# Mutating a minibinder against an archaeal winged helix-turn-helix protein

The target is the ArnR1-like winged helix-turn-helix domain-containing protein from a Nitrososphaerota archaeon.

Target sequence: MKNRSRTDIIVAILDTAMGGSSKTKIMYDAYVSYAQLKEYLSILIAKGLLEPIEEENLYKTTKKGMKFTRLCHYAGGLIGPLQELRN

Starting binder: SDARDERLFSQAEEAAKNLLEAQKRVEEAIKRGDKKAIKEAVKKLVEAAKQLLSAIEEFLTAD

Computed backbone of the complex, before any changes:
């Protein structure tokens, strides 16, 4: 597996959790360890990008989180091509 | 704080708007076939993309 940036991992988590996802599903679908997930869940909840659905033991990407994911995809989709430009 | 987070998130959204505008200017320059305008527009596009990435990082790391 290629190395992923911190932002890439965050986007993968938010994408997985769009419809609400358990910790286990997020770990498998976003390819994160339990230790990584604990750290990222804390950050994402604090920033308002992800919210716990306690009665269902799920985490769900917020409306703000969906906007944030779109910003990251936009930046990521351009950076590769732009880094090859010499002017 | 919540206020700082909202400011930083809004700055990232504004950077994304600027990036979209820069992208449109590249497309317009290409349609015109203006080599000098293409070069300048691409330079602005690179700058705008770096600003968006920086704004994203700042939002994520602010306490």

All structures and effects described here come from a structural model and are plausible but untested predictions.

1. The first variant was E6N/F59D. In binder helix 1, Glu6 formed a salt bridge with target Lys64. In helix 2, Phe59 lay against target Lys47, Leu49, Lys64 and Phe68, with a backbone hydrogen bond to Lys47. Predicted binding was greatly reduced relative to the starting baseline, and the model could not place the binder reliably. Putting a small charged group where an aromatic ring met greasy side chains was probably costly, although the salt-bridging charge was removed too.

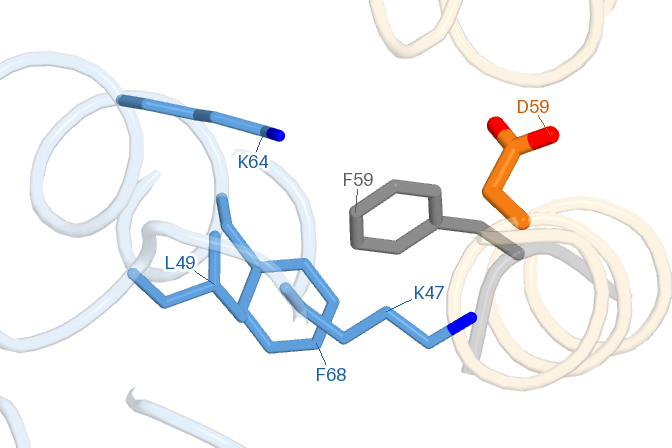
F59D beside target Lys47, Leu49, Lys64 and Phe68, with the old side chain in gray, the new in orange and target residues in blue. The close-ups each come from a single predicted structure, whose polar contacts are dashed; the description keeps to bonds found in a majority of the models.

2. L20E/A49L changed binder Leu20 in helix 1, whose backbone hydrogen-bonded to target Tyr74, and Ala49 in helix 2, which grazed target Ile79 and Leu82. Predicted binding improved, and this variant became the baseline. Glu20 kept the backbone bond, while Leu49 reached target Ala75, Leu78 and Ile79. Filling hydrophobic space that alanine left open is a likely explanation, though neither mutation was tested alone.

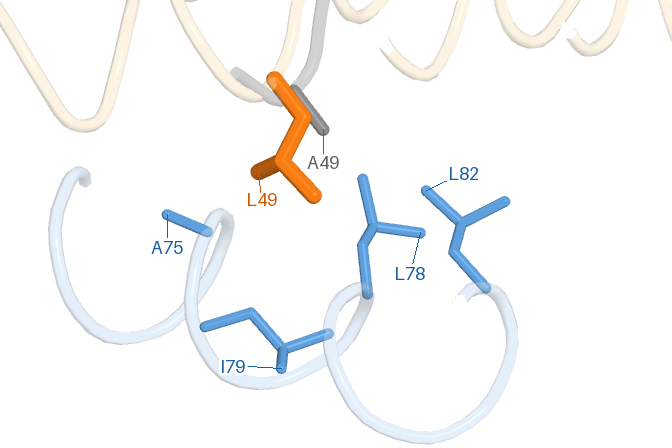
A49L with target Ala75, Leu78, Ile79 and Leu82.

3. V42T/E57D altered two positions in binder helix 2. Val42 only brushed target Leu82, and Glu57 had no consistent partner. Predicted binding was essentially unchanged, so the baseline stayed. Thr42 still brushed Leu82, and Asp57 just reached target Thr7. Conservative swaps at such peripheral positions probably had little to disturb.

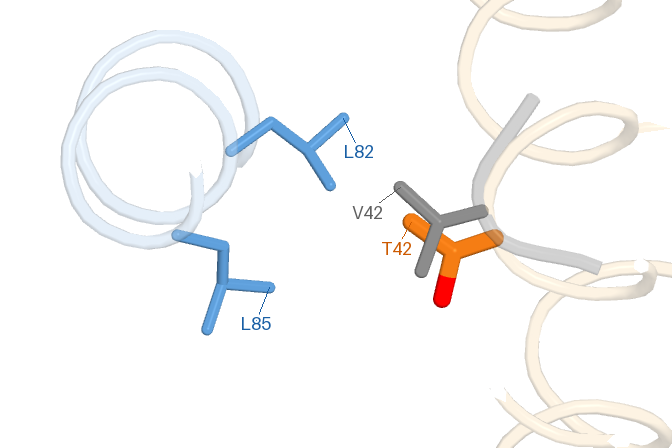
V42T with target Leu82 and Leu85.

4. In L19V/I56W, binder Leu19 of helix 1 had rested on target Tyr74 and Leu78, and Ile56 of helix 2 on target Phe68 and Cys72. The pair sharply reduced predicted binding and was dropped. Val19 no longer reached Leu78, and binder Glu20 lost its backbone bond, while Trp56 added target Leu71. Valine may have been too short, or tryptophan too bulky.

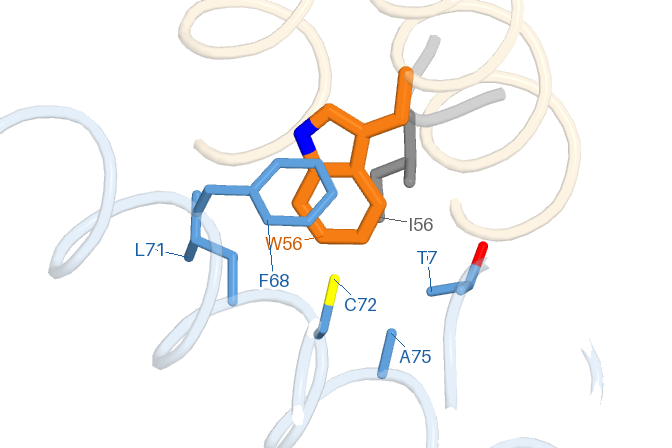
I56W with target Thr7, Phe68, Leu71, Cys72 and Ala75.

5. L19E/V42M again replaced binder Leu19, on target Tyr74 and Leu78, along with Val42 at the edge of target Leu82. The result was a large reduction in predicted binding, and the baseline stood. Glu19 retained only Leu78, binder Glu20 lost its backbone bond, and Met42 met target Leu85. A carboxylate against a nonpolar surface is the likelier culprit, since burying charge means stripping away water.

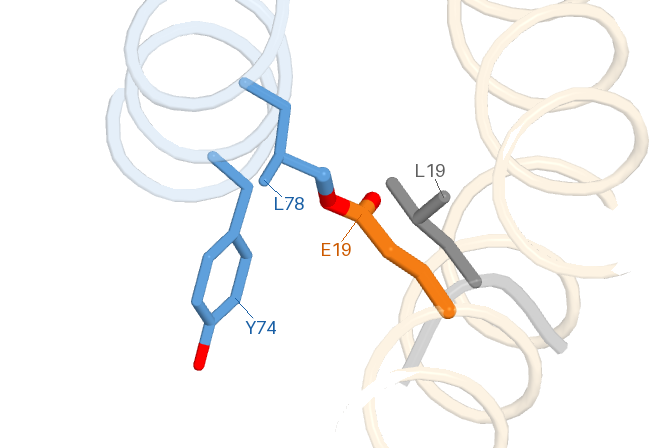
L19E with target Tyr74 and Leu78.

6. V42W/L45F enlarged two residues in binder helix 2: Val42, which skimmed target Leu82, and Leu45, which sat firmly against it. Predicted binding was reduced, and neither was kept. Both rings contacted Leu82, and Phe45 also reached target Leu78, but binder Gln23, Val46 and Leu49 lost packing. The added bulk may have pushed neighbors away from their partners.

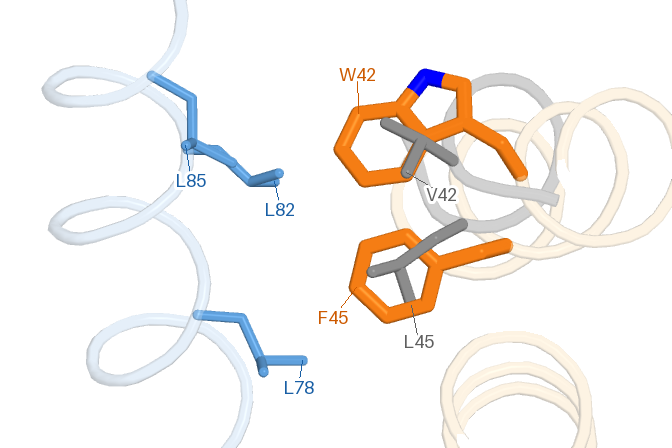
L45F and V42W with target Leu78, Leu82 and Leu85.

7. V46M/E57T replaced binder Val46, in helix 2 against target Leu82, and the unengaged Glu57. No real change in predicted binding followed, and the baseline remained. Met46 kept Leu82 and added target Arg86, while Thr57 found no lasting partner. The extra reach apparently offered little at this end of the interface.

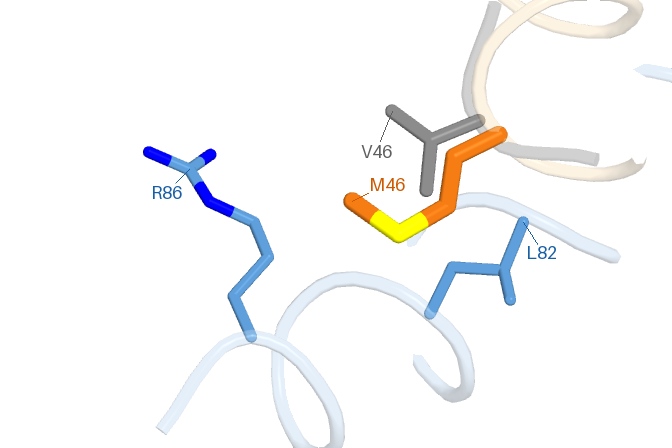
V46M with target Leu82 and Arg86.

8. D5Y/L19I changed binder Asp5, which formed a salt bridge from helix 1 to target Lys47, and Leu19, on target Tyr74 and Leu78. This variant showed reduced predicted binding and was set aside. Tyr5 lay against target Ala46 and Lys47. Ile19 kept both partners, but binder Glu20 and Gln23 each lost an interaction with Tyr74. Isoleucine branches closer to the backbone than leucine, which may have unsettled this patch, though Tyr5 could also have contributed.

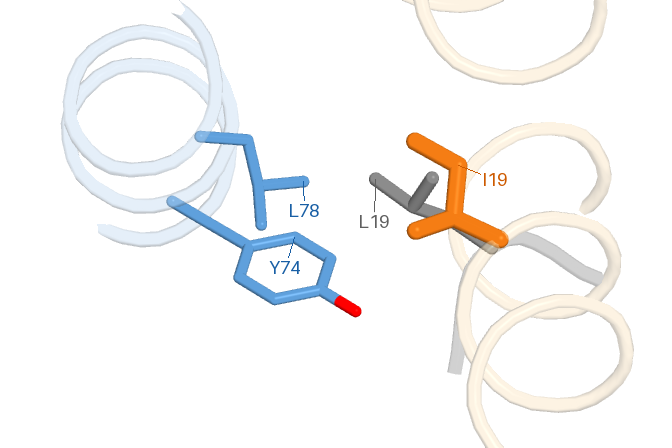
L19I with target Tyr74 and Leu78.

9. L19E/I56L paired a charge at binder Leu19, on target Tyr74 and Leu78, with an isomer swap at Ile56, on target Phe68 and Cys72. Predicted binding was strongly reduced, leaving the baseline in place. Both new residues kept those partners, and Leu56 added target Leu71, but binder Gln23 lost its hydrogen bond and packing with Tyr74. Two large losses with different companion mutations pointed to Glu19 as the probable cause.

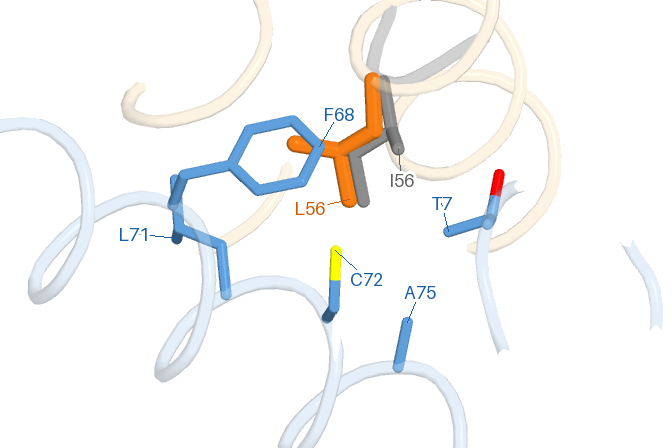
I56L with target Thr7, Phe68, Leu71, Cys72 and Ala75.

10. Next came Q23I/V42W. In binder helix 1, Gln23 hydrogen-bonded to target Tyr74 and leaned on both it and Leu78, while Val42 lightly touched target Leu82. The mutations reduced predicted binding and were not adopted. Ile23, whose side chain cannot hydrogen-bond, kept only Leu78. Trp42 reached target Leu82 and Leu85, but binder Val46 again lost Leu82. Either the missing polar contact or crowding by tryptophan could account for this.

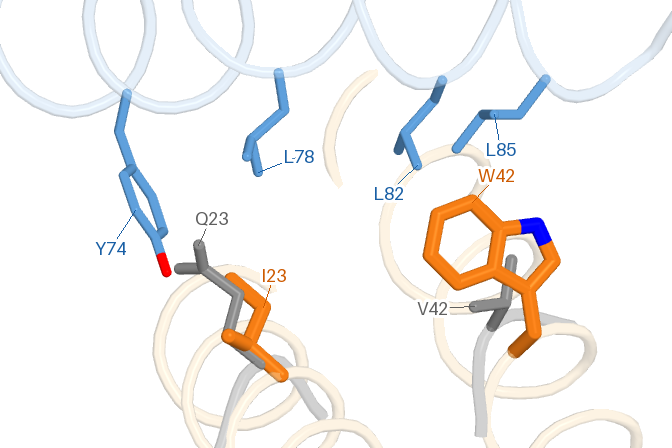
Q23I and V42W with target Tyr74, Leu78, Leu82 and Leu85.

11. D5R/L60M reversed the charge of binder Asp5, paired with target Lys47, and replaced Leu60, which sat at the end of helix 2 against target Thr7, Ile10 and Phe68. Predicted binding stayed about level, and the baseline was retained. Arg5 hydrogen-bonded to the backbone of target Ala46 despite the like charge of Lys47 nearby. Met60 kept Phe68 and gained packing and a backbone bond with Lys47. The salt bridge seemed dispensable, and methionine an adequate hydrophobic substitute.

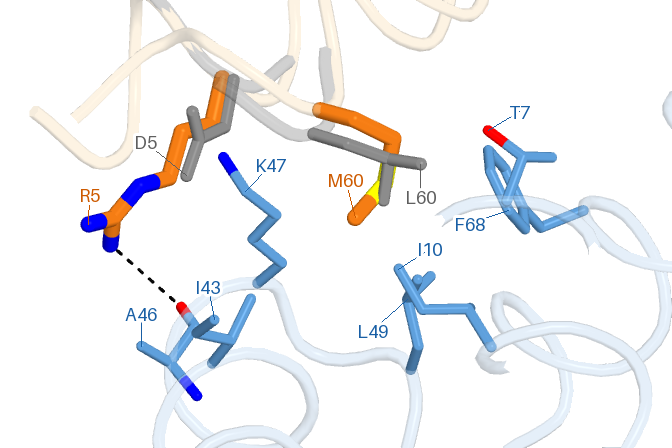
L60M and D5R with target Thr7, Ile10, Ile43, Ala46, Lys47, Leu49 and Phe68.

12. A16I/E20Q changed binder helix 1, where Ala16 grazed target Leu71 and Tyr74, and the Glu20 backbone bonded to Tyr74. Predicted binding was reduced, so the baseline held. Ile16 pressed on Tyr74, Gln20 lost the backbone bond, and binder Asp5 switched from target Lys47 to Lys64. A larger residue at 16 may have nudged the whole helix, but the two effects could not be separated.

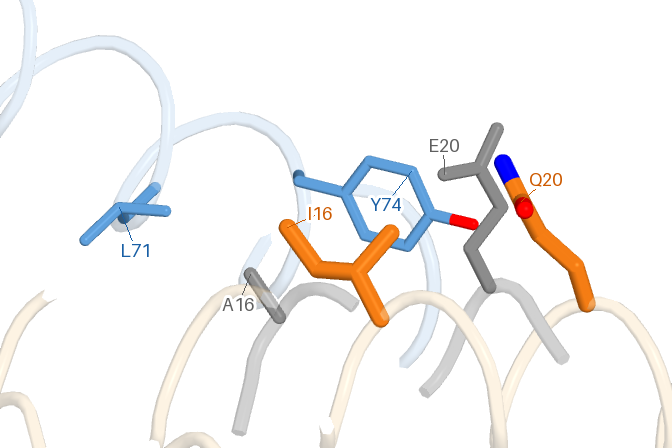
A16I and E20Q with target Leu71 and Tyr74.

13. E13R/L60Q replaced binder Glu13, in helix 1 and just within reach of target Lys67 and Leu71, and Leu60, on target Thr7, Ile10 and Phe68. A steep reduction in predicted binding followed, and the variant was discarded. Arg13 put a positive charge beside Lys67. Gln60 hydrogen-bonded to Thr7 but lost Phe68, which methionine had kept. Repulsion and weaker hydrophobic packing may both have mattered.

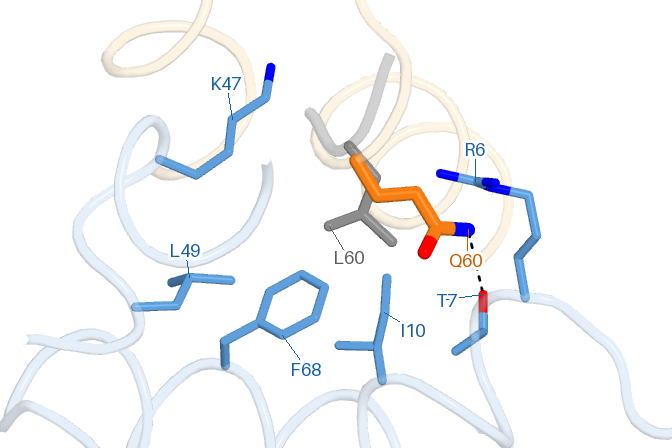
L60Q with target Arg6, Thr7, Ile10, Lys47, Leu49 and Phe68.

14. D5I/L52F replaced binder Asp5, salt-bridged to target Lys47, and Leu52, in helix 2 against target Ala75. With predicted binding improved, this became the new baseline. Ile5 made only glancing contacts, whereas Phe52 spanned target Leu71, Cys72 and Ala75. Binder Glu13 gained a salt bridge to target Lys67, although Glu20 lost its backbone bond and Leu49 some packing. The ring probably filled room beside the small target residues, but its contribution was not isolated.

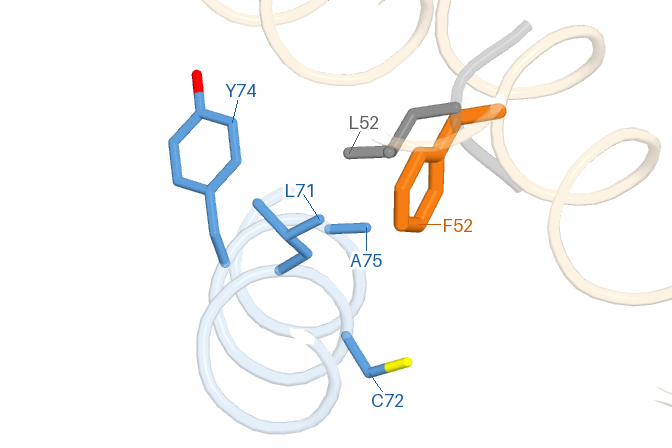
L52F with target Leu71, Cys72, Tyr74 and Ala75.

15. E20V/I30D altered binder helix 1, where Glu20 now rested on target Tyr74 and Ile30 skimmed target Leu85. Predicted binding was greatly reduced, and both mutations were rejected. Val20 made only faint contact with Tyr74, Asp30 had no steady partner, and the binder shifted, pulling its Phe9 off target Lys64 and Phe68. Valine and aspartate both favor helices less than the residues they replaced, but the local contacts did not explain so large an effect.

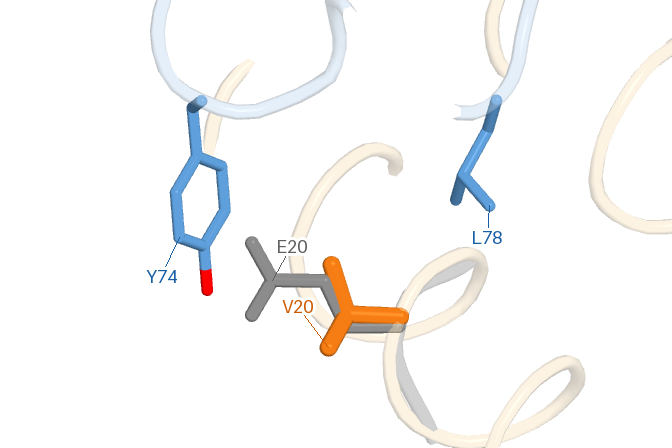
E20V with target Tyr74 and Leu78, the old binder overlaid on the new pose.

16. E6A/V46G trimmed binder Glu6, salt-bridged to target Lys64, and Val46, against target Leu82 and Arg86. Predicted binding was effectively unchanged, and the baseline was kept. Ala6 lost the bridge, and Gly46 only grazed its partners. Neither side chain appeared essential, which suggested that F59D caused most of the loss in variant 1.

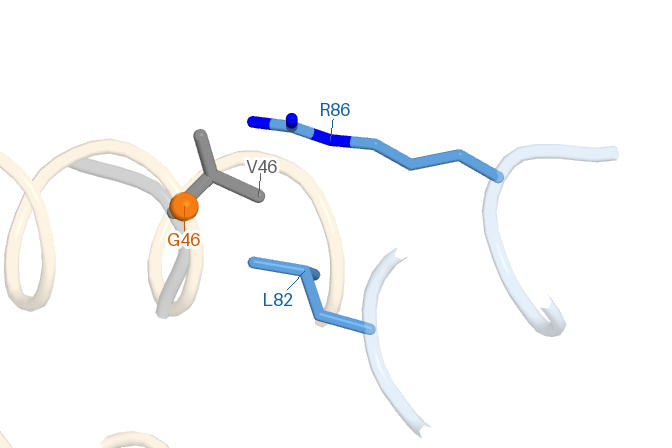
V46G with target Leu82 and Arg86.

The best design overall was variant 14, carrying D5I/A49L/L52F. Its predicted binding was improved over the start, and its interface was modelled with confidence.

Final binder: SDARIERLFSQAEEAAKNLEEAQKRVEEAIKRGDKKAIKEAVKKLVEALKQFLSAIEEFLTAD

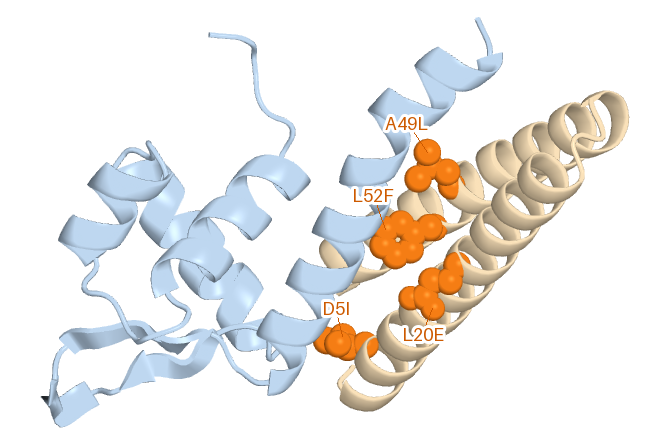
The final complex, with the target in pale blue, the binder in pale orange and side chains that differ from the start as orange spheres.

The predictions favor a binder that covers the target's hydrophobic stretch from Phe68 to Leu82 with well-fitted nonpolar side chains. On binder helix 2, that means leucine at 49 and phenylalanine at 52 around target Ala75, with Ile56, Phe59 and a hydrophobic residue at 60 around target Phe68. On helix 1, they favor Phe9 against target Lys64, Lys67 and Phe68, glutamate at 13 facing Lys67, a small residue at 16, and Leu19, Glu20 and Gln23 around target Tyr74. Every variant that replaced Leu19 had reduced predicted binding.

Binder positions 5, 6, 46 and 57 appear tolerant. The predictions disfavor acidic residues at 19 and 59, positive charge at 13, a polar residue at 60, and bulky rings at 42, 45 and 56. Because mutations always came in pairs, each of these preferences remains an inference.